Q: A phenylalanine, the first of an adjacent pair on one helix, marks this site on an HTH luxR-type domain-containing protein from Serratia. We start from a 63-residue minibinder.

Target: MKYKPAINIYGVDSFFKYGVESVLADIPLHLPLEPGQAIPQIDIWVISQKCLTDVLPFVNRAAPKIPSIVFCSERCQRLLQGTPTDWSVCLFDLDITITRLKQELQKKLSMLFLMGRFDVNSPPKLNLSEMERETVRHLSMGHSPHRVAQLTHKSVKTISTHKRNSMKRLGVFSNQELMMKVKILGLH

Starting binder: SLRARMKARIAGAKTREEKSAEVERMPFAEVRKVRGEYKTPEEFREMLRESGVAEEVINLLAN

Predicted structure:
Amino acid sequence: MKYKPAINIYGVDSFFKYGVESVLADIPLHLPLEPGQAIPQIDIWVISQKCLTDVLPFVNRAAPKIPSIVFCSERCQRLLQGTPTDWSVCLFDLDITITRLKQELQKKLSMLFLMGRFDVNSPPKLNLSEMERETVRHLSMGHSPHRVAQLTHKSVKTISTHKRNSMKRLGVFSNQELMMKVKILGLH
Amino acid sequence: SLRARMKARIAGAKTREEKSAEVERMPFAEVRKVRGEYKTPEEFREMLRESGVAEEVINLLAN
Repeated sequence: MKYKPAINIYGVDSFFKYGVESVLADIPLHLPLEPGQAIPQIDIWVISQKCLTDVLPFVNRAAPKIPSIVFCSERCQRLLQGTPTDWSVCLFDLDITITRLKQELQKKLSMLFLMGRFDVNSPPKLNLSEMERETVRHLSMGHSPHRVAQLTHKSVKTISTHKRNSMKRLGVFSNQELMMKVKILGLH
Repeated sequence: SLRARMKARIAGAKTREEKSAEVERMPFAEVRKVRGEYKTPEEFREMLRESGVAEEVINLLAN
């Protein structure tokens, strides 16, 4: 029995979307559904990442249960790593070759059909200490490092160290990336 | 330009099979940007066909 998922494609690059549709049409999927099993829905996002905020339409719109494939830059992928486990998200590099794209799509679609979602992983709990998490939470609320130091009864130097260590663990390289990552992960 | 680089990669290979493989090894996003420089899918298909790319690869890429 041959069937296709219901697919919605988002993003600003229509030619990329048409190309993904053409590759999908060429994939031979002959996967059985169990009786009563619904055909999966898939969202596909193409995020060009011209600005750091280009990830927000995906983050703000993503339904918790809709499996999503996201084509984005390495920077955007770093921002999206560690998303909640109830987000079924698969990340592809915009630099993926056509050969790799066909292979990876076939693999991921087969998994989605069999399991009803993309891979069930234990989410990597980002390895922030309690102090690092509290520091980042306060910074995300818009507090200056000086204010955070006051609120937590720590020195400004201690807050700076916690911020720096948090950025290293989160894989972010600027205040703007840190604030975006905190927003995406819900660390407040 | 991306179009010139794509044509050069294809021209540098000798057989239809090798020319098609060069296209399939390009970053997908770059191929789609070159596609966007053409007004119609038929114009892009014809460019690939004139470059010596196999029809099954052209069909995969042309939309």

Where do they meet?

A: That residue is the target's Phe15. Its helix also supplies Phe16, Tyr18, Gly19 and Val23, and beside it a loop from Leu94 to Thr97 leads into a helix bearing Ile98, Leu101 and Lys102. Every structure and binding outcome here is computed, not measured. Each mutant is made from the incumbent, the best binder so far, and compared with it.

Q: Take F28L with A29N. Binder Phe28 nestles among target Phe16, Gly19, Val20, Val23, Ile96, Ile98 and Leu101, while Ala29 touches Phe16. Quick check on predicted binding: gain, loss or wash?

A: Loss. No reliable pose emerges. Leucine may underfill the hydrophobic pocket, though the two mutations cannot be separated here.

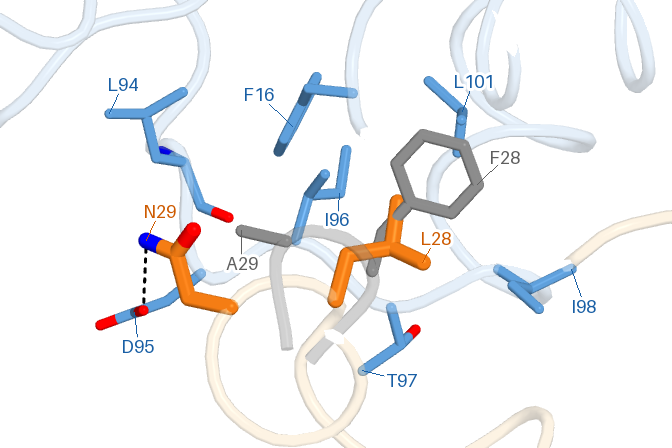
F28L and A29N near target Phe16, Asp95 and Ile98, with old side chains gray, new ones orange and target residues blue, as in all close-ups. The close-ups each come from a single predicted structure, whose polar contacts are dashed; a bond that most other predictions lack is treated as absent in the text.

Q: F28N changes the same pocket residue, and L60F replaces a leucine lying against target Val23 and Asp26. How does this mutant stack up against the incumbent in predicted binding?

A: Far behind, with no dependable placement. Burying a polar amide among hydrocarbons is probably costly, and a ring at 60 could add crowding.

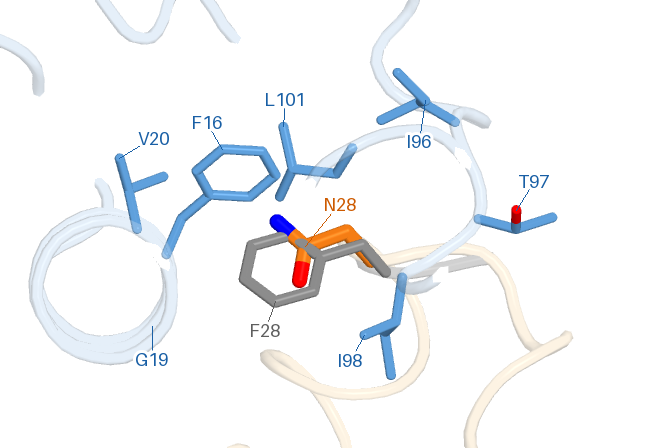
F28N laid onto the incumbent's pose, among target Phe16, Ile96 and Leu101.

Q: F28L now comes with R35F and N63S. Binder Arg35 rests on target Phe15, and Asn63 on Tyr18. I'm curious whether the target is predicted to be held more firmly.

A: No, much less firmly, and the pose is uncertain. Three contacts change together, with the loss of the Phe28 ring one plausible cause.

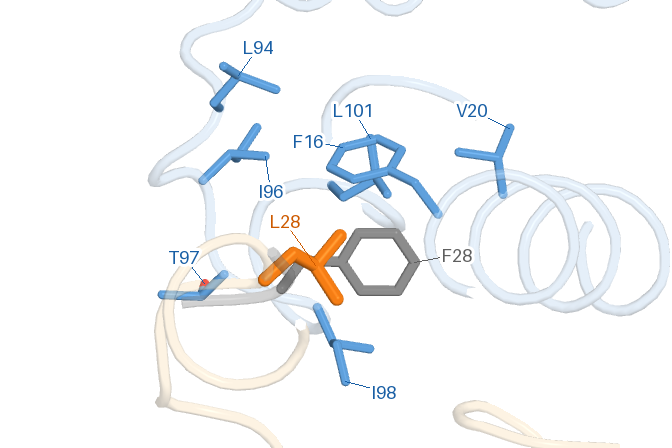
F28L beside target Phe16, Ile96 and Leu101.

Q: Consider R25V, A29M and R35H. Binder Arg25 grazes target Thr97, Ala29 meets Phe16, and Arg35 meets Phe15. Is that a predicted gain, loss or wash?

A: A large loss, without a trustworthy complex. Methionine may be too bulky at 29, or histidine too short to cover target Phe15 as arginine does.

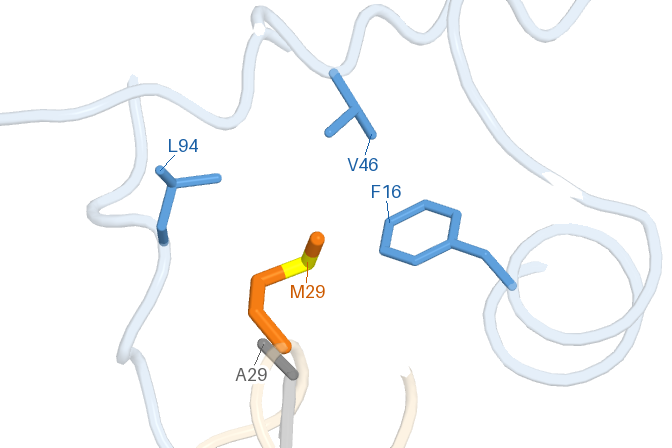
A29M near target Phe16, Val46 and Leu94.

Q: What about M26W, R35L and L60N? Binder Met26 skims target Ile96, Thr97 and Ile98, Arg35 covers Phe15, and Leu60 leans on Val23 and Asp26. Where does modelled binding stand?

A: Well behind the incumbent, and the binder finds no convincing position. Asparagine seems a poor partner for target Val23, and tryptophan may not fit the binder's loop.

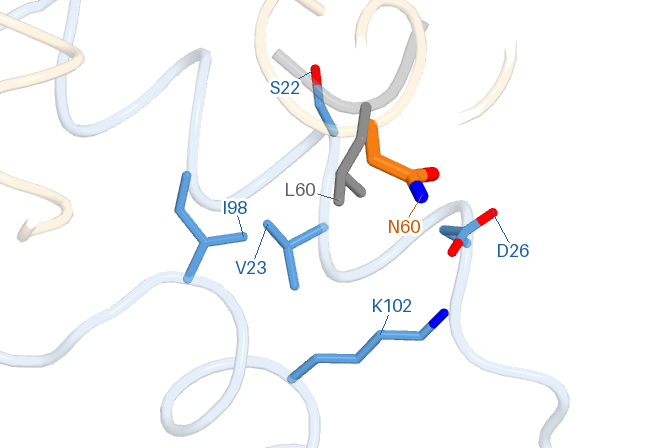
L60N laid onto the incumbent's pose, near target Ser22, Val23 and Asp26.

Q: R25M and G36L alter binder residues that only brush target Thr97 and Phe15, respectively, while F28Y alters the pocket residue. Is the target expected to be bound more firmly?

A: No, far less firmly, with the docking left unresolved. Tyrosine keeps the ring, but its hydroxyl may lack room or a partner in the pocket. The other mutations could also contribute.

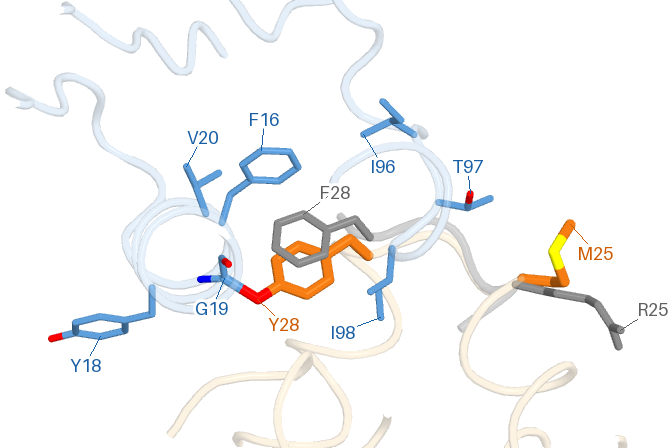
F28Y and R25M near target Phe16, Gly19, Thr97 and Ile98.

Q: Take A29N, R32K and N63P. Binder Ala29 touches target Phe16. Arg32 lies across Phe15, Phe16 and Gly19 and hydrogen-bonds to the Phe15 backbone, and Asn63 touches Tyr18. Predicted gain, loss or wash?

A: Gain, so this becomes the incumbent. Asn29 hydrogen-bonds to target Asp95. Lys32 stays against target Phe15 and forms a salt bridge with Asp13, while Pro63 rests on Tyr18. Binder Glu24 also gains a salt bridge to target Lys102. Phe28 picks up target Phe15 but loses packing with Val20 and Ile96, and Leu60 leaves target Asp26.

Better pairing with the charges around the hydrophobic patch probably helps, though no single mutation can take the credit. Since Asn29 is accommodated here, F28L looks the likelier culprit in the first mutant.

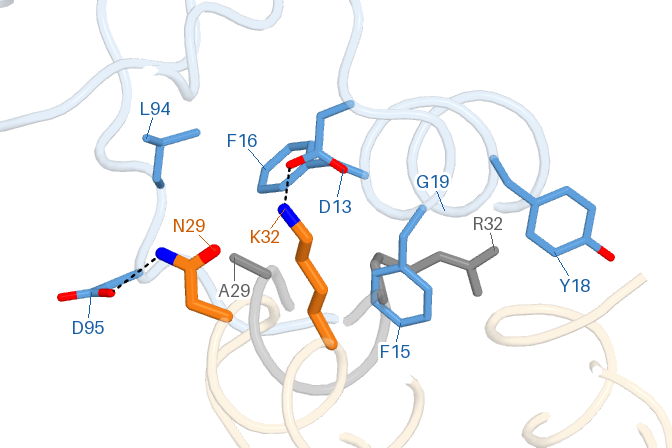
R32K and A29N near target Asp13, Phe15 and Asp95.

Q: On that background come P27H and V31E. Binder Pro27 sits against target Asp95, and Val31 against Phe15. How does predicted binding compare with the incumbent's?

A: Far behind it, with no credible pose. Glutamate puts a charge against an aromatic face, and removing proline may loosen the loop leading into binder Phe28.

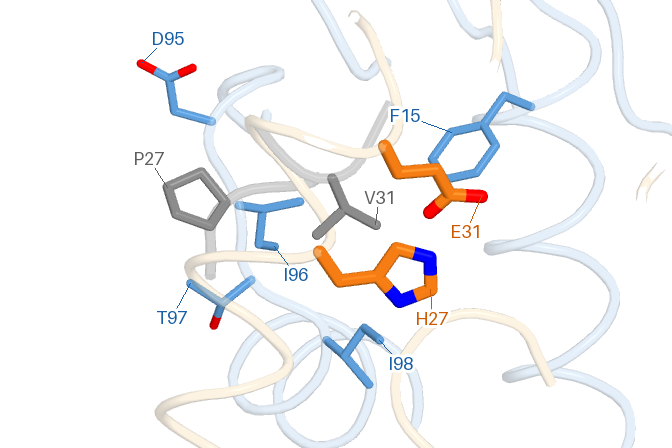
P27H and V31E laid onto the incumbent's pose, near target Phe15 and Asp95.

Q: Now E24L and V31T. Besides its salt bridge to target Lys102, binder Glu24 packs against Ile98 and makes backbone hydrogen bonds with Ile98 and Thr99. Val31 touches target Phe15. Does the model predict a firmer hold?

A: No, a much weaker one, and the arrangement is uncertain. Leucine cannot form the salt bridge, and threonine makes a hydrophobic contact more polar. Either could matter.

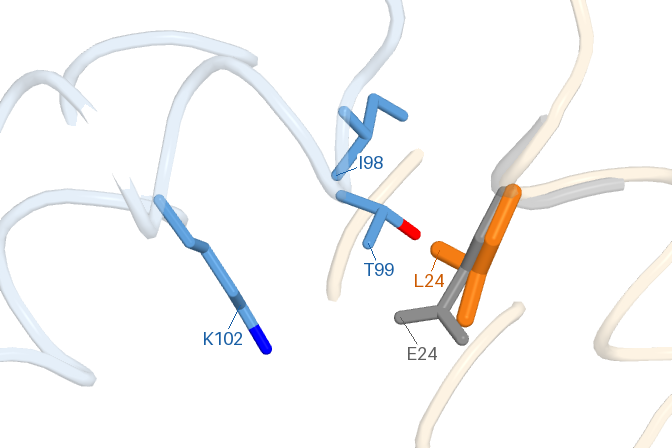
E24L beside target Ile98, Thr99 and Lys102.

Q: In R25Q, A62T and P63M, binder Arg25 is at the fringe of target Thr97 and Thr99, the Ala62 backbone hydrogen-bonds to Tyr18, and Pro63 lies against that ring. Computed gain, loss or wash?

A: A heavy loss, with no reliable docking. A branched threonine and a flexible methionine may unsettle the binder's tail at target Tyr18, but that is conjecture.

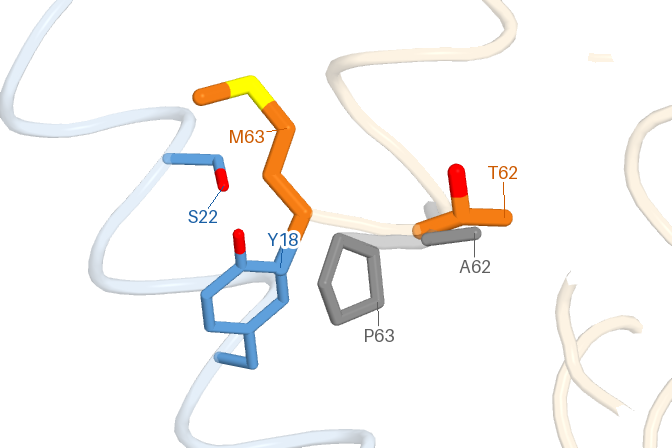
P63M and A62T near target Tyr18 and Ser22.

Q: E24D shortens the binder's partner for target Lys102, and L60I reshapes the residue touching target Ser22 and Val23. How does this pair stack up in predicted binding?

A: Far behind the incumbent, lacking a dependable pose. Charge and hydrophobicity are preserved, so geometry may be at issue: aspartate has less reach, and isoleucine branches closer to the helix backbone.

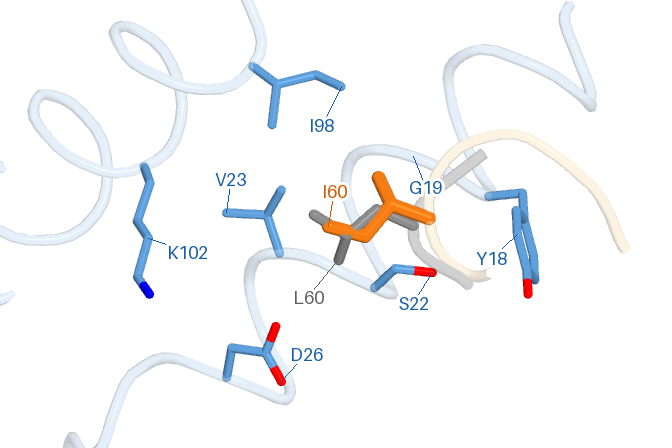
L60I near target Ser22, Val23 and Ile98.

Q: R25K changes a binder residue that just reaches target Thr97 and Thr99. K32Q changes the lysine that touches target Phe15 and pairs with Asp13. Is the expected grip firmer?

A: No, far weaker, and the complex is poorly defined. Position 25 keeps its charge, so suspicion falls on neutral glutamine, which cannot form a salt bridge with target Asp13.

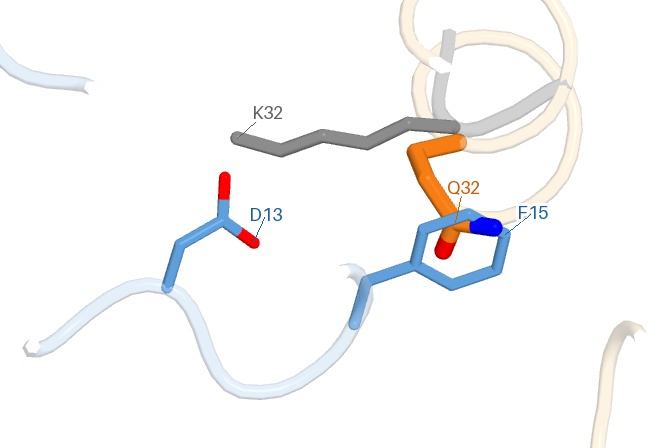
K32Q laid onto the incumbent's pose, beside target Asp13 and Phe15.

Q: Consider F28L, K32T and L60V. Binder Phe28 now contacts target Phe15, Phe16, Gly19, Ile98 and Leu101, Lys32 pairs with Asp13, and Leu60 meets Ser22 and Val23. Predicted gain, loss or wash?

A: A large loss, with no convincing placement. All three side chains shrink and a charge disappears, probably weakening several contacts at once.

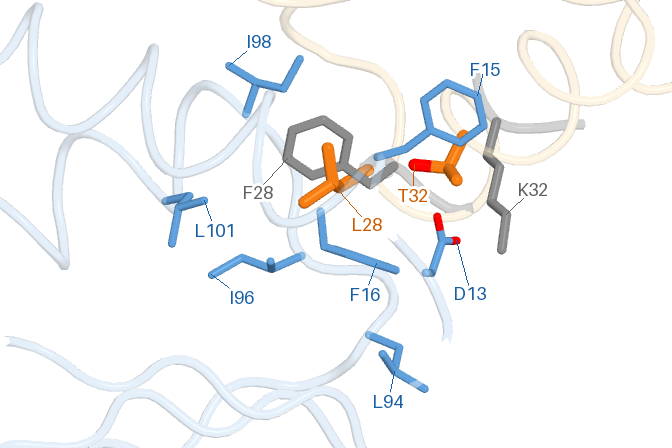
F28L and K32T near target Asp13, Phe15, Phe16 and Leu101.

Q: And F28L with K32L and L61M? Binder Phe28 fills the pocket, Lys32 meets target Asp13 and Phe15, and Leu61 touches Ile98. Where does predicted binding land?

A: Far behind the incumbent, with the pose in doubt. Leucine at 32 might suit target Phe15 but offers Asp13 nothing, and the pocket again loses its ring.

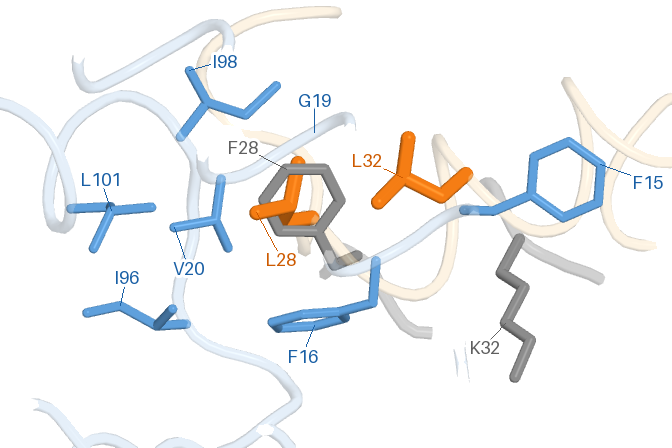
F28L and K32L near target Phe15, Phe16 and Ile98.

Q: P27V and N29H flank F28L. Binder Pro27 touches target Asp95, Asn29 hydrogen-bonds to it, and Phe28 sits in the pocket between them. Is the target bound more firmly in the model?

A: No, much less firmly, and no trustworthy pose appears. The whole segment facing the target's loop changes, which may disturb the backbone hydrogen bond from binder position 28 to target Ile96.

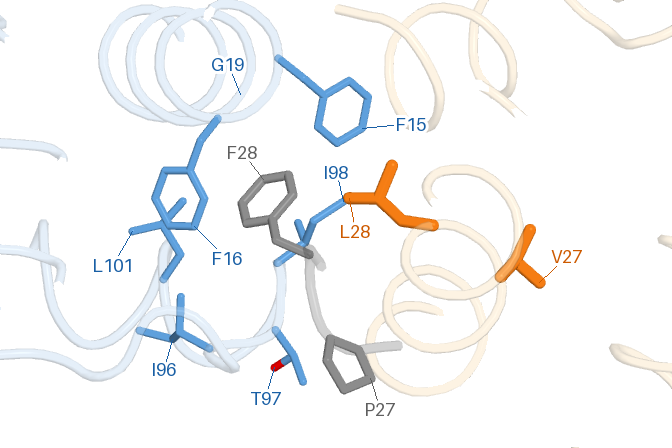
F28L and P27V laid onto the incumbent's pose, near target Phe16, Ile96 and Thr97.

Q: Take R25A and V31L. Binder Arg25 grazes target Thr97 and Thr99, and Val31 rests on Phe15. Predicted gain, loss or wash?

A: Gain, and both mutations carry forward. Ala25 remains peripheral, and Leu31 still lies against target Phe15. Binder Phe28 adds packing with target Ile96 and Thr97, and Asn29 with Leu94. Leucine may fit the ring better, and both new residues favor helices, but their own contacts do not explain the gain. Arginine is evidently dispensable at 25 in this combination.

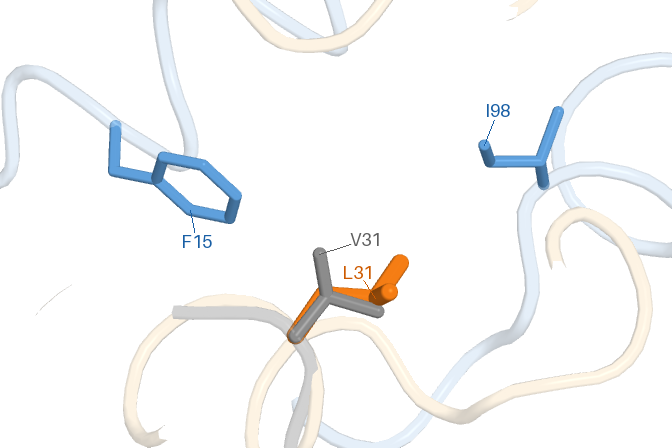
V31L beside target Phe15 and Ile98.

Q: What about E24T and L61G? Binder Glu24 pairs with target Lys102 and has backbone hydrogen bonds to Ile98 and Thr99, while Leu61 packs against Ile98. How does predicted binding stack up?

A: Behind the incumbent. Thr24 keeps the backbone bonds and adds a hydrogen bond to target Thr99, but the salt bridge is gone. Gly61 only brushes target Phe15 and Ile98. Binder Leu31 and Leu60 now reach target Ile98, and Pro27 reaches Thr97, yet Phe28 loses Phe15, and the backbones of binder Asn59 and Ala62 release target Tyr18. The lost charge pair could be responsible, as could glycine loosening the binder's last helix.

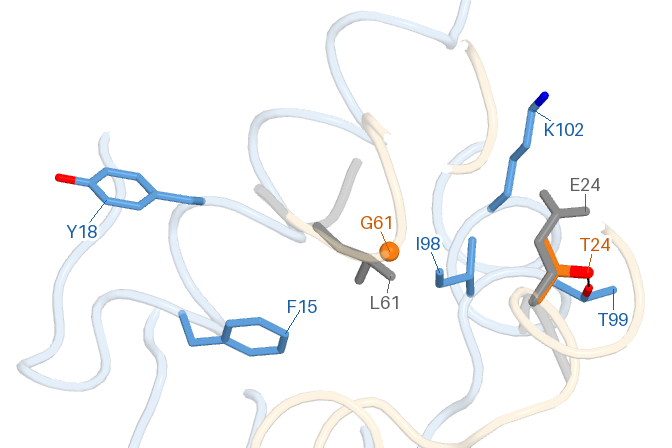
E24T and L61G near target Tyr18, Ile98, Thr99 and Lys102.

Q: Which design comes out best overall?

A: The one carrying R25A, A29N, V31L, R32K and N63P. It has a confidently modelled interface and is predicted to bind far better than the start.

Final binder: SLRARMKARIAGAKTREEKSAEVEAMPFNELKKVRGEYKTPEEFREMLRESGVAEEVINLLAP

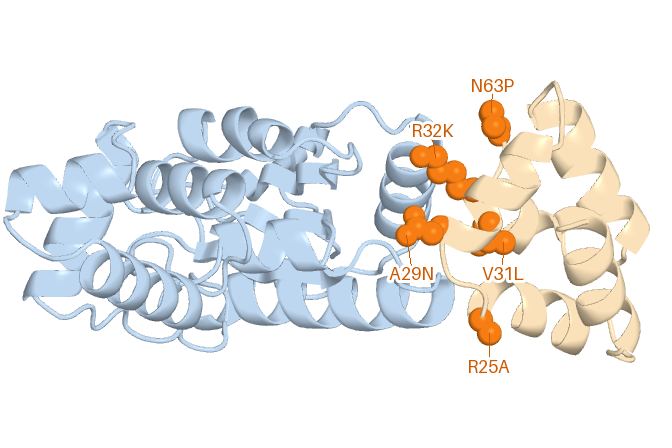
The whole final complex, with the target pale blue, the binder pale orange and side chains that differ from the start as orange spheres.

Q: What does this target want from a binder?

A: The predictions favor phenylalanine at binder position 28, seated among target Phe15, Phe16, Gly19, Ile96, Ile98 and Leu101. Backbone hydrogen bonds from binder 28 to target Ile96, and from 24 to Ile98 and Thr99, hold the neighboring edge. Around that core they favor long, complementary charged side chains: Glu24 for target Lys102 and Lys32 for target Asp13.

Binder Leu31 and Arg35 cover target Phe15, Leu60 meets Val23, and Leu61 meets Ile98. Binder Pro27 and Asn29 sit against the target's Asp95 and Leu94, while the tail ending in Pro63 holds Tyr18. Position 25 can be small.

The predictions disfavor leucine, asparagine or tyrosine at 28, a shorter or neutral residue at 24, a neutral one at 32, polar residues at 31, and replacing Leu60 or Leu61. Every mutant combines mutations, so each of these preferences is an inference.